# Side-chain replacements in a minibinder for a Hymenobacter T9SS type A sorting domain-containing protein

The site on this Hymenobacter T9SS type A sorting domain-containing protein posed a mixed chemical problem. Its strands and neighboring loops presented nonpolar side chains beside positive charges and backbone groups available for hydrogen bonding.

Target sequence: MRFSTTVLLFLTLLTGATSWAAPQTASHPKLTSYRATQVATPTPTLTVFPNPTRGQLTVQAVGLSGQGYKFRLANVLGREVRLLAFRPEQASEALAVDLSGLPAGLYFYSLLVNDKIVSTKRLTLQAD

Starting binder, 72 residues in three helices and their loops: DNLSPGEMFKASIETVDMLFRRNGGRPDASLARLVKKLMGMYAGLLRDYPDESDELERTYNYAKKLYEKIMQ

Modelled complex:
């Protein structure tokens, strides 16, 4: 049985904050899509790889449109463990993120647009 | 797929359950503290995301049972 990885995950999770639990305000217009169809800029796409990762992660954003875009990584208690800003002048950008100091386990990553969470997905960090 | 707050809460509780089972289902004070902290988020999640209340309540009830198992 492999217990050491489990212990490391729990130590990180006990520092909890509930920042991912905060109310989420959508940054996109609600149902104005019929008016915005011809002018709709694609919602930026955030891709991370590899997932699962052993600690080295590439975060790629495409469809950037000059707004304040950020990558946010949080643990299962919602505590932010990484926050990286994309350059507003780029149409796309890829950032290298080193997670080797973090316990293995489940994380949530989010795209922020002007400091509002617009999407959240799972990231699995494997022990190395 | 994009996760809602309720889906994040469920994923967090399911992760603790998986870790508990990987640890042989033995009592574990660290897992118990984690589940208790996660359970403490329920009232705020319900207040802020009432449209997810059915899933939040189901997950909270699951977390209560899991906490009891871990504390044995």
């Amino acid at each position: 049985m492999r217990f050491s990885t489990t212990v490391l995950l729990f130590l990180t999770l006990l520092t909890g904050a509930t920042s991912w639990a905060a109310p989420q305000t959508a940054s996109h217009p609600k149902l104005t899509s019929y008016r915005a169809t011809q002018v709709a800029t694609p919602t930026p796409t955030l891709t991370v790889f590899p997932n699962p990762t052993r600690g080295q992660l590439t975060v790629q954003a495409v469809g950037l449109s000059g707004q304040g875009y950020k990558f946010r990584l949080a643990n299962v208690l919602g505590r932010e463990v990484r926050l990286l800003a994309f350059r507003p002048e780029q149409a796309s950008e890829a950032l290298a993120v080193d997670l080797s100091g973090l316990p293995a386990g489940l994380y949530f990553y989010s795209l922020l647009v002007n400091d509002k969470i617009v999407s959240t997905k799972r990231l699995t960090l494997q022990a190395d | 797929d994009n996760l809602s707050p309720g889906e994040m809460f469920k994923a967090s509780i399911e992760t603790v359950d998986m870790l508990f089972r990987r640890n042989g289902g033995r009592p574990d004070a660290s897992l118990a503290r984690l589940v208790k902290k996660l359970m403490g988020m329920y009232a705020g999640l319900l207040r802020d995301y009432p449209d997810e209340s059915d899933e939040l309540e189901r997950t909270y009830n699951y977390a209560k049972k899991l906490y009891e198992k871990i504390m044995q």

All structures and binding outcomes described here were predicted by computation, and none came from an experiment. In each trial, a script made replacements in the best design so far, called the template. Replaced residues always belong to the binder.

## Trial 1: alanine in place of Pro5

Pro5, in helix 1, had no persistent contact with the target. The replacement brought a large predicted loss. Ala5 made no steady contact either, but the binder shifted and its Asp1 formed a salt bridge with target Lys121. The contacts did not explain the loss, although proline's rigidity may have shaped the start of the helix.

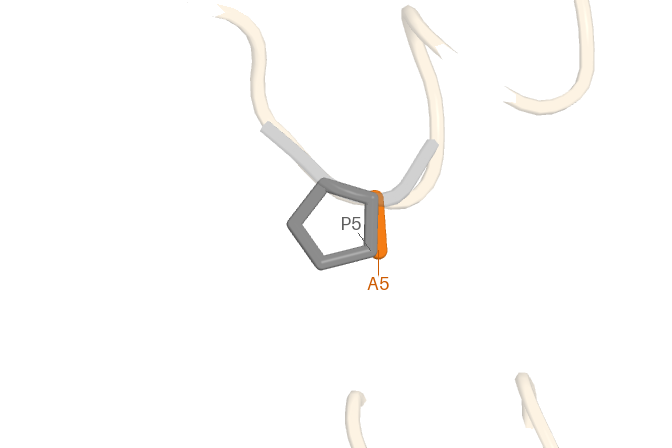
Alanine (orange) in place of Pro5 (gray), with the old binder laid onto the new pose and no target residue (blue elsewhere) near enough to draw. Throughout, dashed lines are the polar contacts of just the one model drawn; some don't hold up in repeat predictions, and the text doesn't count them.

## Trial 2: methionine in place of Phe9, glutamine in place of Lys37

Phe9 in helix 1 had no steady partner on the target, while Lys37 in helix 2 lay against target Leu77. The variant scored below the template. Gln37 still met Leu77, Met9 gained no contact, and the shifted binder again paired Asp1 with target Lys121. Altered packing within the binder was one possible cause, but neither replacement was tested alone.

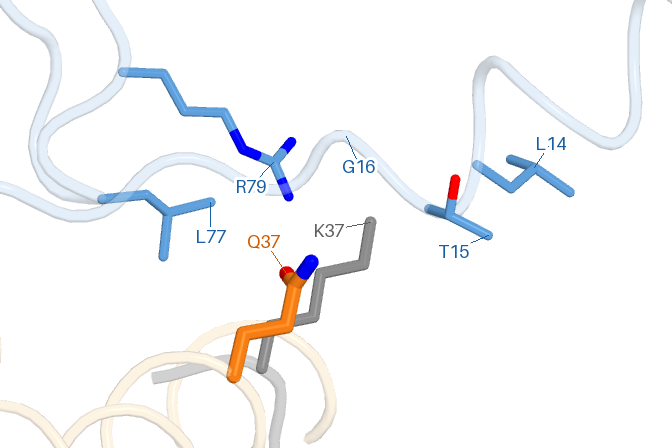
Glutamine in place of Lys37, with target Leu14, Leu77 and Arg79.

## Trial 3: histidine in place of Tyr49, phenylalanine in place of Tyr62

Neither Tyr49, in a loop, nor Tyr62, in helix 3, consistently touched the target. The pair gave a predicted gain, and both entered the template. His49 only grazed target Ala21, and Phe62 stayed out of the interface, so the contacts offered little explanation.

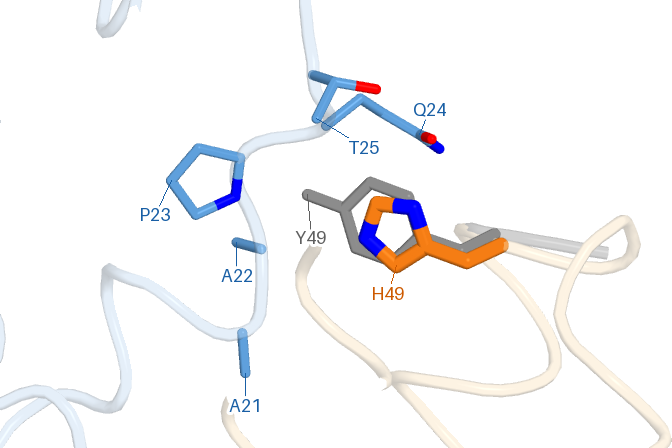
Histidine in place of Tyr49, with target Ala21 through Thr25.

## Trial 4: alanine in place of Leu3, aspartate in place of His49

Leu3, in the N-terminal loop, nestled against target Phe108, Thr120 and Lys121 and shared a backbone hydrogen bond with Thr120. His49 brushed target Ala21. This design scored far below the template, and no reliable bound arrangement emerged. Shortening Leu3 probably removed important nonpolar packing, though the new charge at position 49 may have contributed.

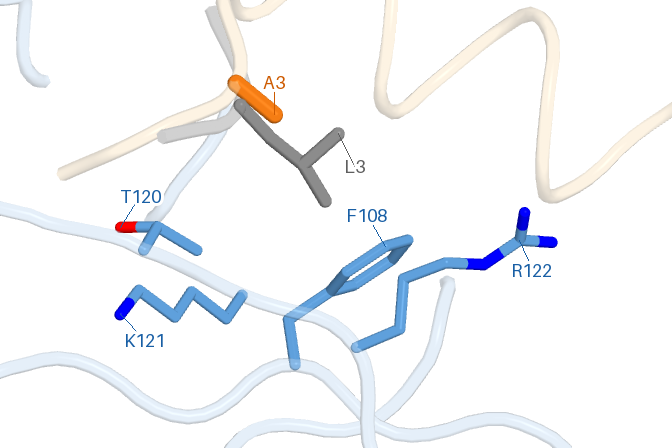
Alanine in place of Leu3, laid onto the earlier pose, with target Phe108, Thr120, Lys121 and Arg122.

## Trial 5: aspartate in place of Leu3, valine in place of Leu19

Leu3 covered the target patch around Phe108, whereas Leu19 in helix 1 made no lasting contact. A large predicted loss followed, and the binder could not be placed with confidence. Despite the target's nearby positive charges, a carboxylate was probably costly to bury against an aromatic ring. Valine may also have weakened the helix.

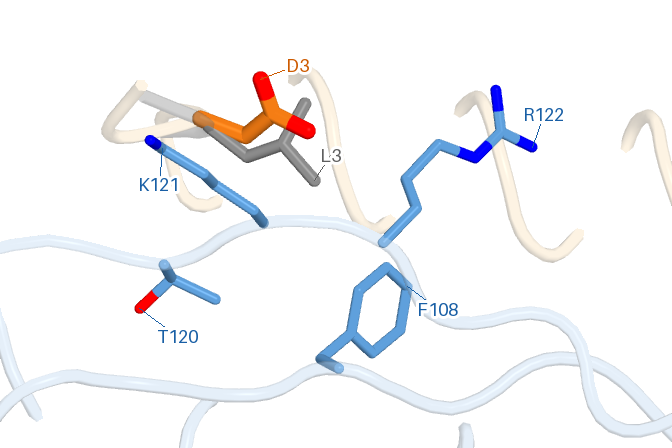
Aspartate in place of Leu3, laid onto the earlier pose, with target Phe108, Thr120, Lys121 and Arg122.

## Trial 6: arginine in place of both Leu34 and Leu45

In helix 2, Leu34 rested on target Leu77 and Leu45 on target Ala21. The variant fell far below the template and had no dependable pose. Long, charged side chains likely suited these nonpolar partners poorly, though the two effects could not be separated.

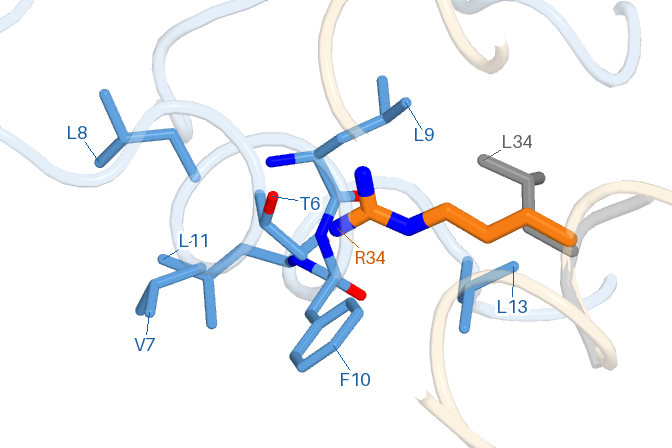
Arginine in place of Leu34, with target Thr6 through Leu11 and Leu13.

## Trial 7: tyrosine in place of Leu3, glutamate in place of Asp48

Leu3 contacted target Phe108, Thr120 and Lys121, and Asp48 in helix 2 skimmed target Ala21. The result was a predicted loss. In a shifted pose, Tyr3 kept Phe108 and the backbone bond to Thr120, but traded packing against Thr120 and Lys121 for target Arg122. Glu48 just reached target Leu14. The ring seemed to fill part of leucine's role, which would fit a milder loss than in the alanine and aspartate variants.

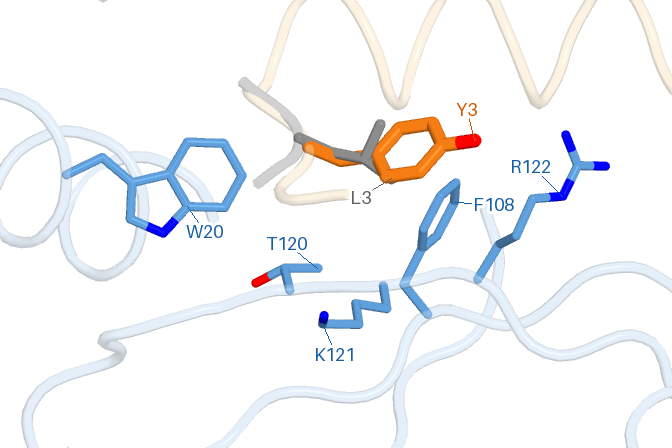
Tyrosine in place of Leu3, the old binder laid onto the new pose, with target Phe108, Thr120, Lys121 and Arg122.

## Trial 8: tyrosine in place of Thr15

Thr15, in helix 1, sat against target Leu106. This single replacement scored above the template and was carried forward. The pose adjusted, and Tyr15 covered target Gly105 as well as Leu106. Because glycine lacks a side chain, it probably left a flat surface that a ring could reach and threonine could not.

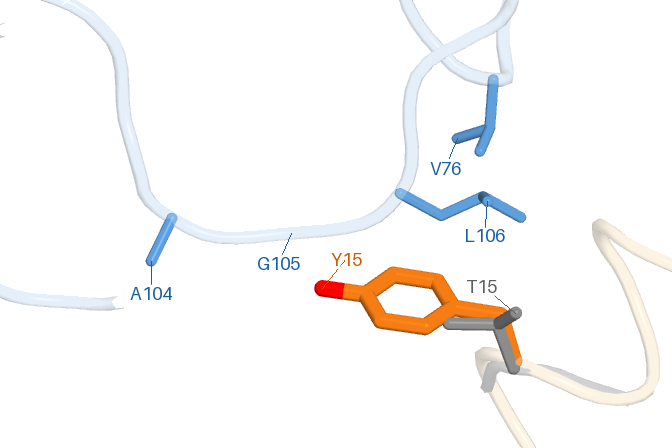
Tyrosine in place of Thr15, the old binder laid onto the new pose, with target Val76, Ala104, Gly105 and Leu106.

## Trial 9: arginine in place of Asn2, tyrosine in place of Leu34

Asn2, in the N-terminal loop, touched target Ser119 and hydrogen-bonded to the backbone of target Thr120. Leu34 met target Leu77. The predicted loss was large. Arg2 lay against target Val118 and Ser119 and bonded to the Val118 backbone instead, while Tyr34 moved to target Val76. Binder Leu3 lost the contact it had by then made with target Arg122. Either larger side chain could have pushed the binder out of alignment.

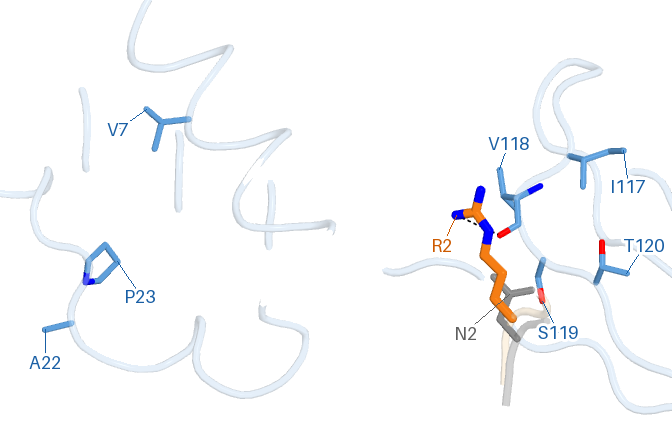
Arginine in place of Asn2, with target Ile117 through Thr120.

## Trial 10: tryptophan in place of Ser12

Ser12, in helix 1, lay against target Val76. With tryptophan there, the design scored far below the template, and its placement became uncertain. The bulky indole probably could not fit where the helix approached this target loop.

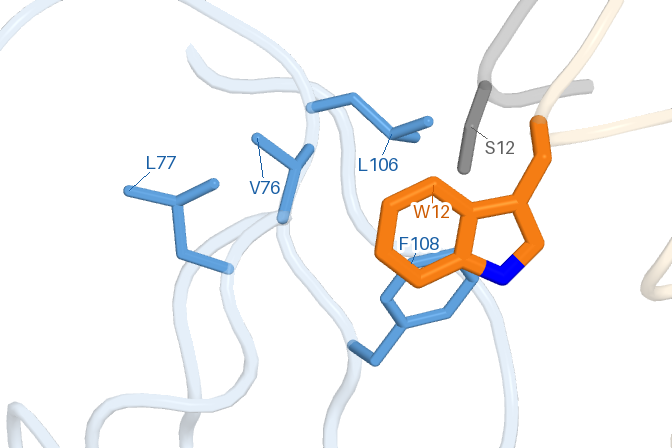
Tryptophan in place of Ser12, with target Val76, Leu77, Leu106 and Phe108.

## Trial 11: tyrosine in place of Met8, histidine in place of Asp51

Met8 in helix 1 spanned target Phe108 and Thr120, while the loop residue Asp51 had no steady contact. Together the replacements produced a large predicted loss. Tyr8 kept only Phe108, and His51 found no partner. In the shifted binder, Ser12 and Leu38 left target Val76, although Asp1 bridged to target Lys121. A rigid ring likely fitted this space less well than flexible methionine.

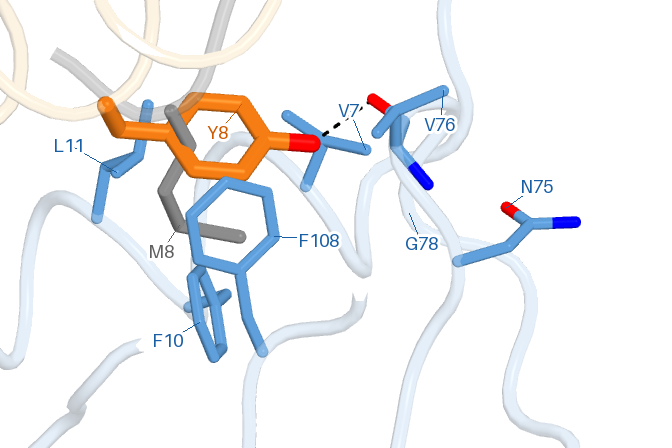
Tyrosine in place of Met8, with target Asn75, Val76 and Phe108.

## Trial 12: alanine in place of Gly6, asparagine in place of Asp48

Gly6 in helix 1 lay outside the interface, and Asp48 lightly touched target Leu14. The variant scored about level with the template, which was retained. The pose shifted and neither new residue held a contact, suggesting that these peripheral positions tolerated mild changes.

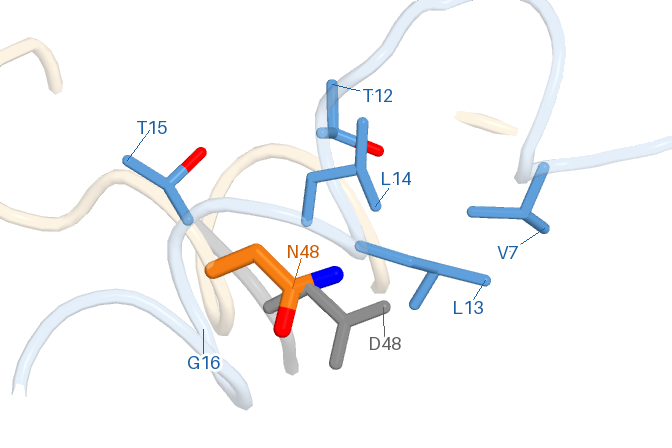
Asparagine in place of Asp48, with target Thr12 through Gly16.

## Trial 13: tyrosine in place of His49, arginine in place of Glu57

Neither His49 nor Glu57, in helix 3, steadily contacted the target in this template. The prediction was essentially unchanged, and the pair was not kept. In a shifted pose, Tyr49 hydrogen-bonded to the backbone of target Ala21, binder Met41 and Leu45 reached target Trp20, and Arg57 stayed clear. Restoring tyrosine at no evident cost hinted that Phe62 mattered in trial 3, but no variant isolated it.

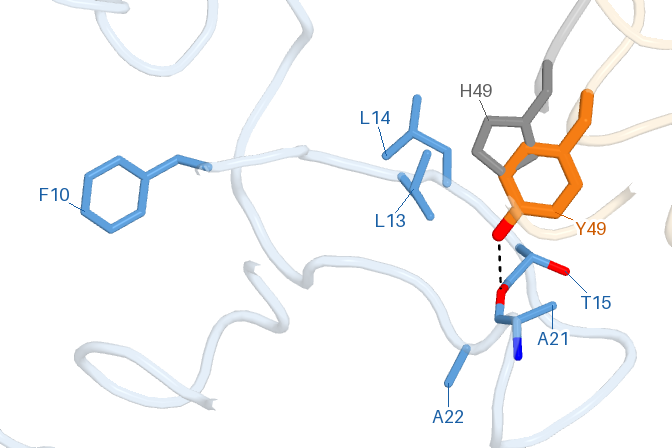
Tyrosine in place of His49, with target Leu14, Ala21 and Ala22.

## Trial 14: tyrosine in place of Met8, isoleucine in place of Tyr15

Met8 touched target Phe108 and Thr120, and Tyr15 covered target Gly105 and Leu106. The design scored below the template and adopted a different pose. Tyr8 lay among target Asn75, Val76, Pro103 through Gly105 and Tyr107, hydrogen-bonding to the Val76 and Leu106 backbones. Ile15 met target Val76, Leu106 and Phe108. As in trial 11, tyrosine appeared ill suited to methionine's niche, and the new contacts seemingly did not compensate.

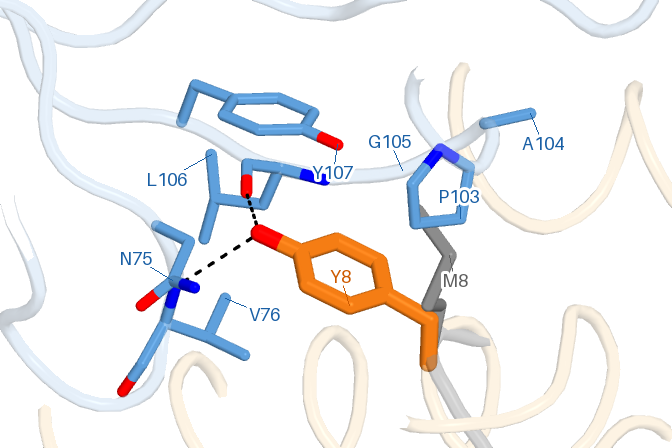
Tyrosine in place of Met8, the old binder laid onto the new pose, with target Asn75, Val76 and Pro103 through Tyr107.

## Trial 15: alanine in place of Ser12

Ser12 contacted target Val76. Alanine brought neither a clear predicted gain nor a loss, so serine stayed. Ala12 kept that contact, while a shift put binder Leu34 against Val76 instead of Leu38. Taken with trial 10, this suggested that small size mattered more than the hydroxyl.

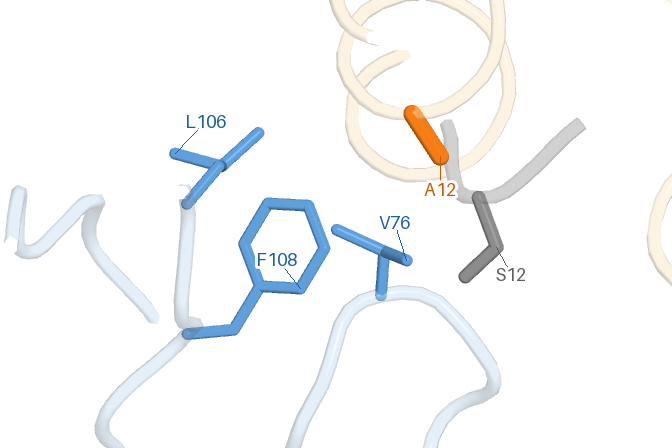
Alanine in place of Ser12, with target Val76, Leu106 and Phe108.

## Trial 16: tyrosine in place of Asp1, histidine in place of Leu34

The terminal Asp1 grazed target Thr120 and Lys121, and Leu34 rested on target Leu77. A large predicted loss resulted. Tyr1 made the same faint contacts, but His34 had no steady partner, and the shifted binder's Leu3 lost target Arg122. Removing leucine's nonpolar packing was the likelier cause, although position 34 was never changed alone.

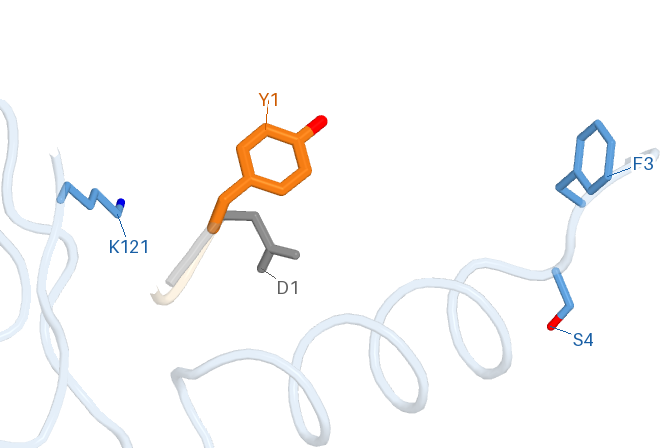
Tyrosine in place of Asp1, with target Phe3, Ser4 and Lys121.

## The final design and what the predictions favored

The best design, from trial 8, carried tyrosine in place of Thr15, histidine in place of Tyr49 and phenylalanine in place of Tyr62. It scored far above the start, with a confidently predicted interface.

Final sequence: DNLSPGEMFKASIEYVDMLFRRNGGRPDASLARLVKKLMGMYAGLLRDHPDESDELERTYNFAKKLYEKIMQ

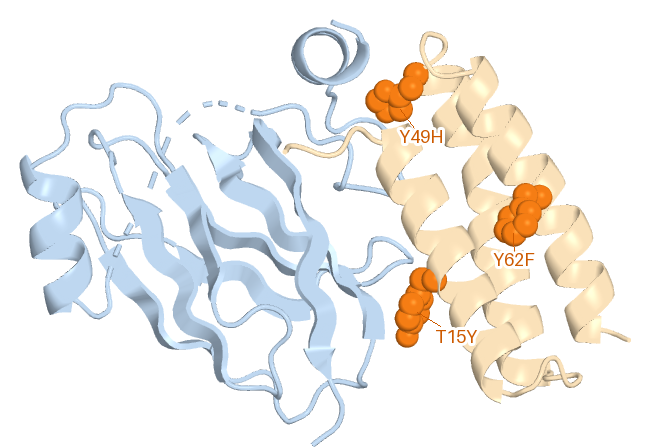
The final complex, with the target pale blue, the binder pale orange and side chains that differ from the start as orange spheres.

The predictions favored an N-terminal loop held along the target strand, with binder Asn2 and Leu3 hydrogen-bonded to the backbone of target Thr120. Binder Leu3, flexible Met8 and small Ala11 supplied nonpolar cover for target Phe108. Farther along helix 1, the preference was for a small residue at position 12 against target Val76, and for tyrosine at position 15 over target Gly105 and Leu106. In helix 2, the aliphatic chains of Leu34, Lys37 and Leu38 gathered around target Leu77.

The predictions argued against alanine in place of Pro5 and against tryptophan's bulk at position 12. On the weaker evidence of paired replacements, they also disfavored small, acidic or aromatic residues at position 3, tyrosine at position 8, and charged or polar aromatic residues at position 34. Added salt bridges or peripheral contacts did not ensure a predicted gain, and preserving the close nonpolar fit appeared to matter more.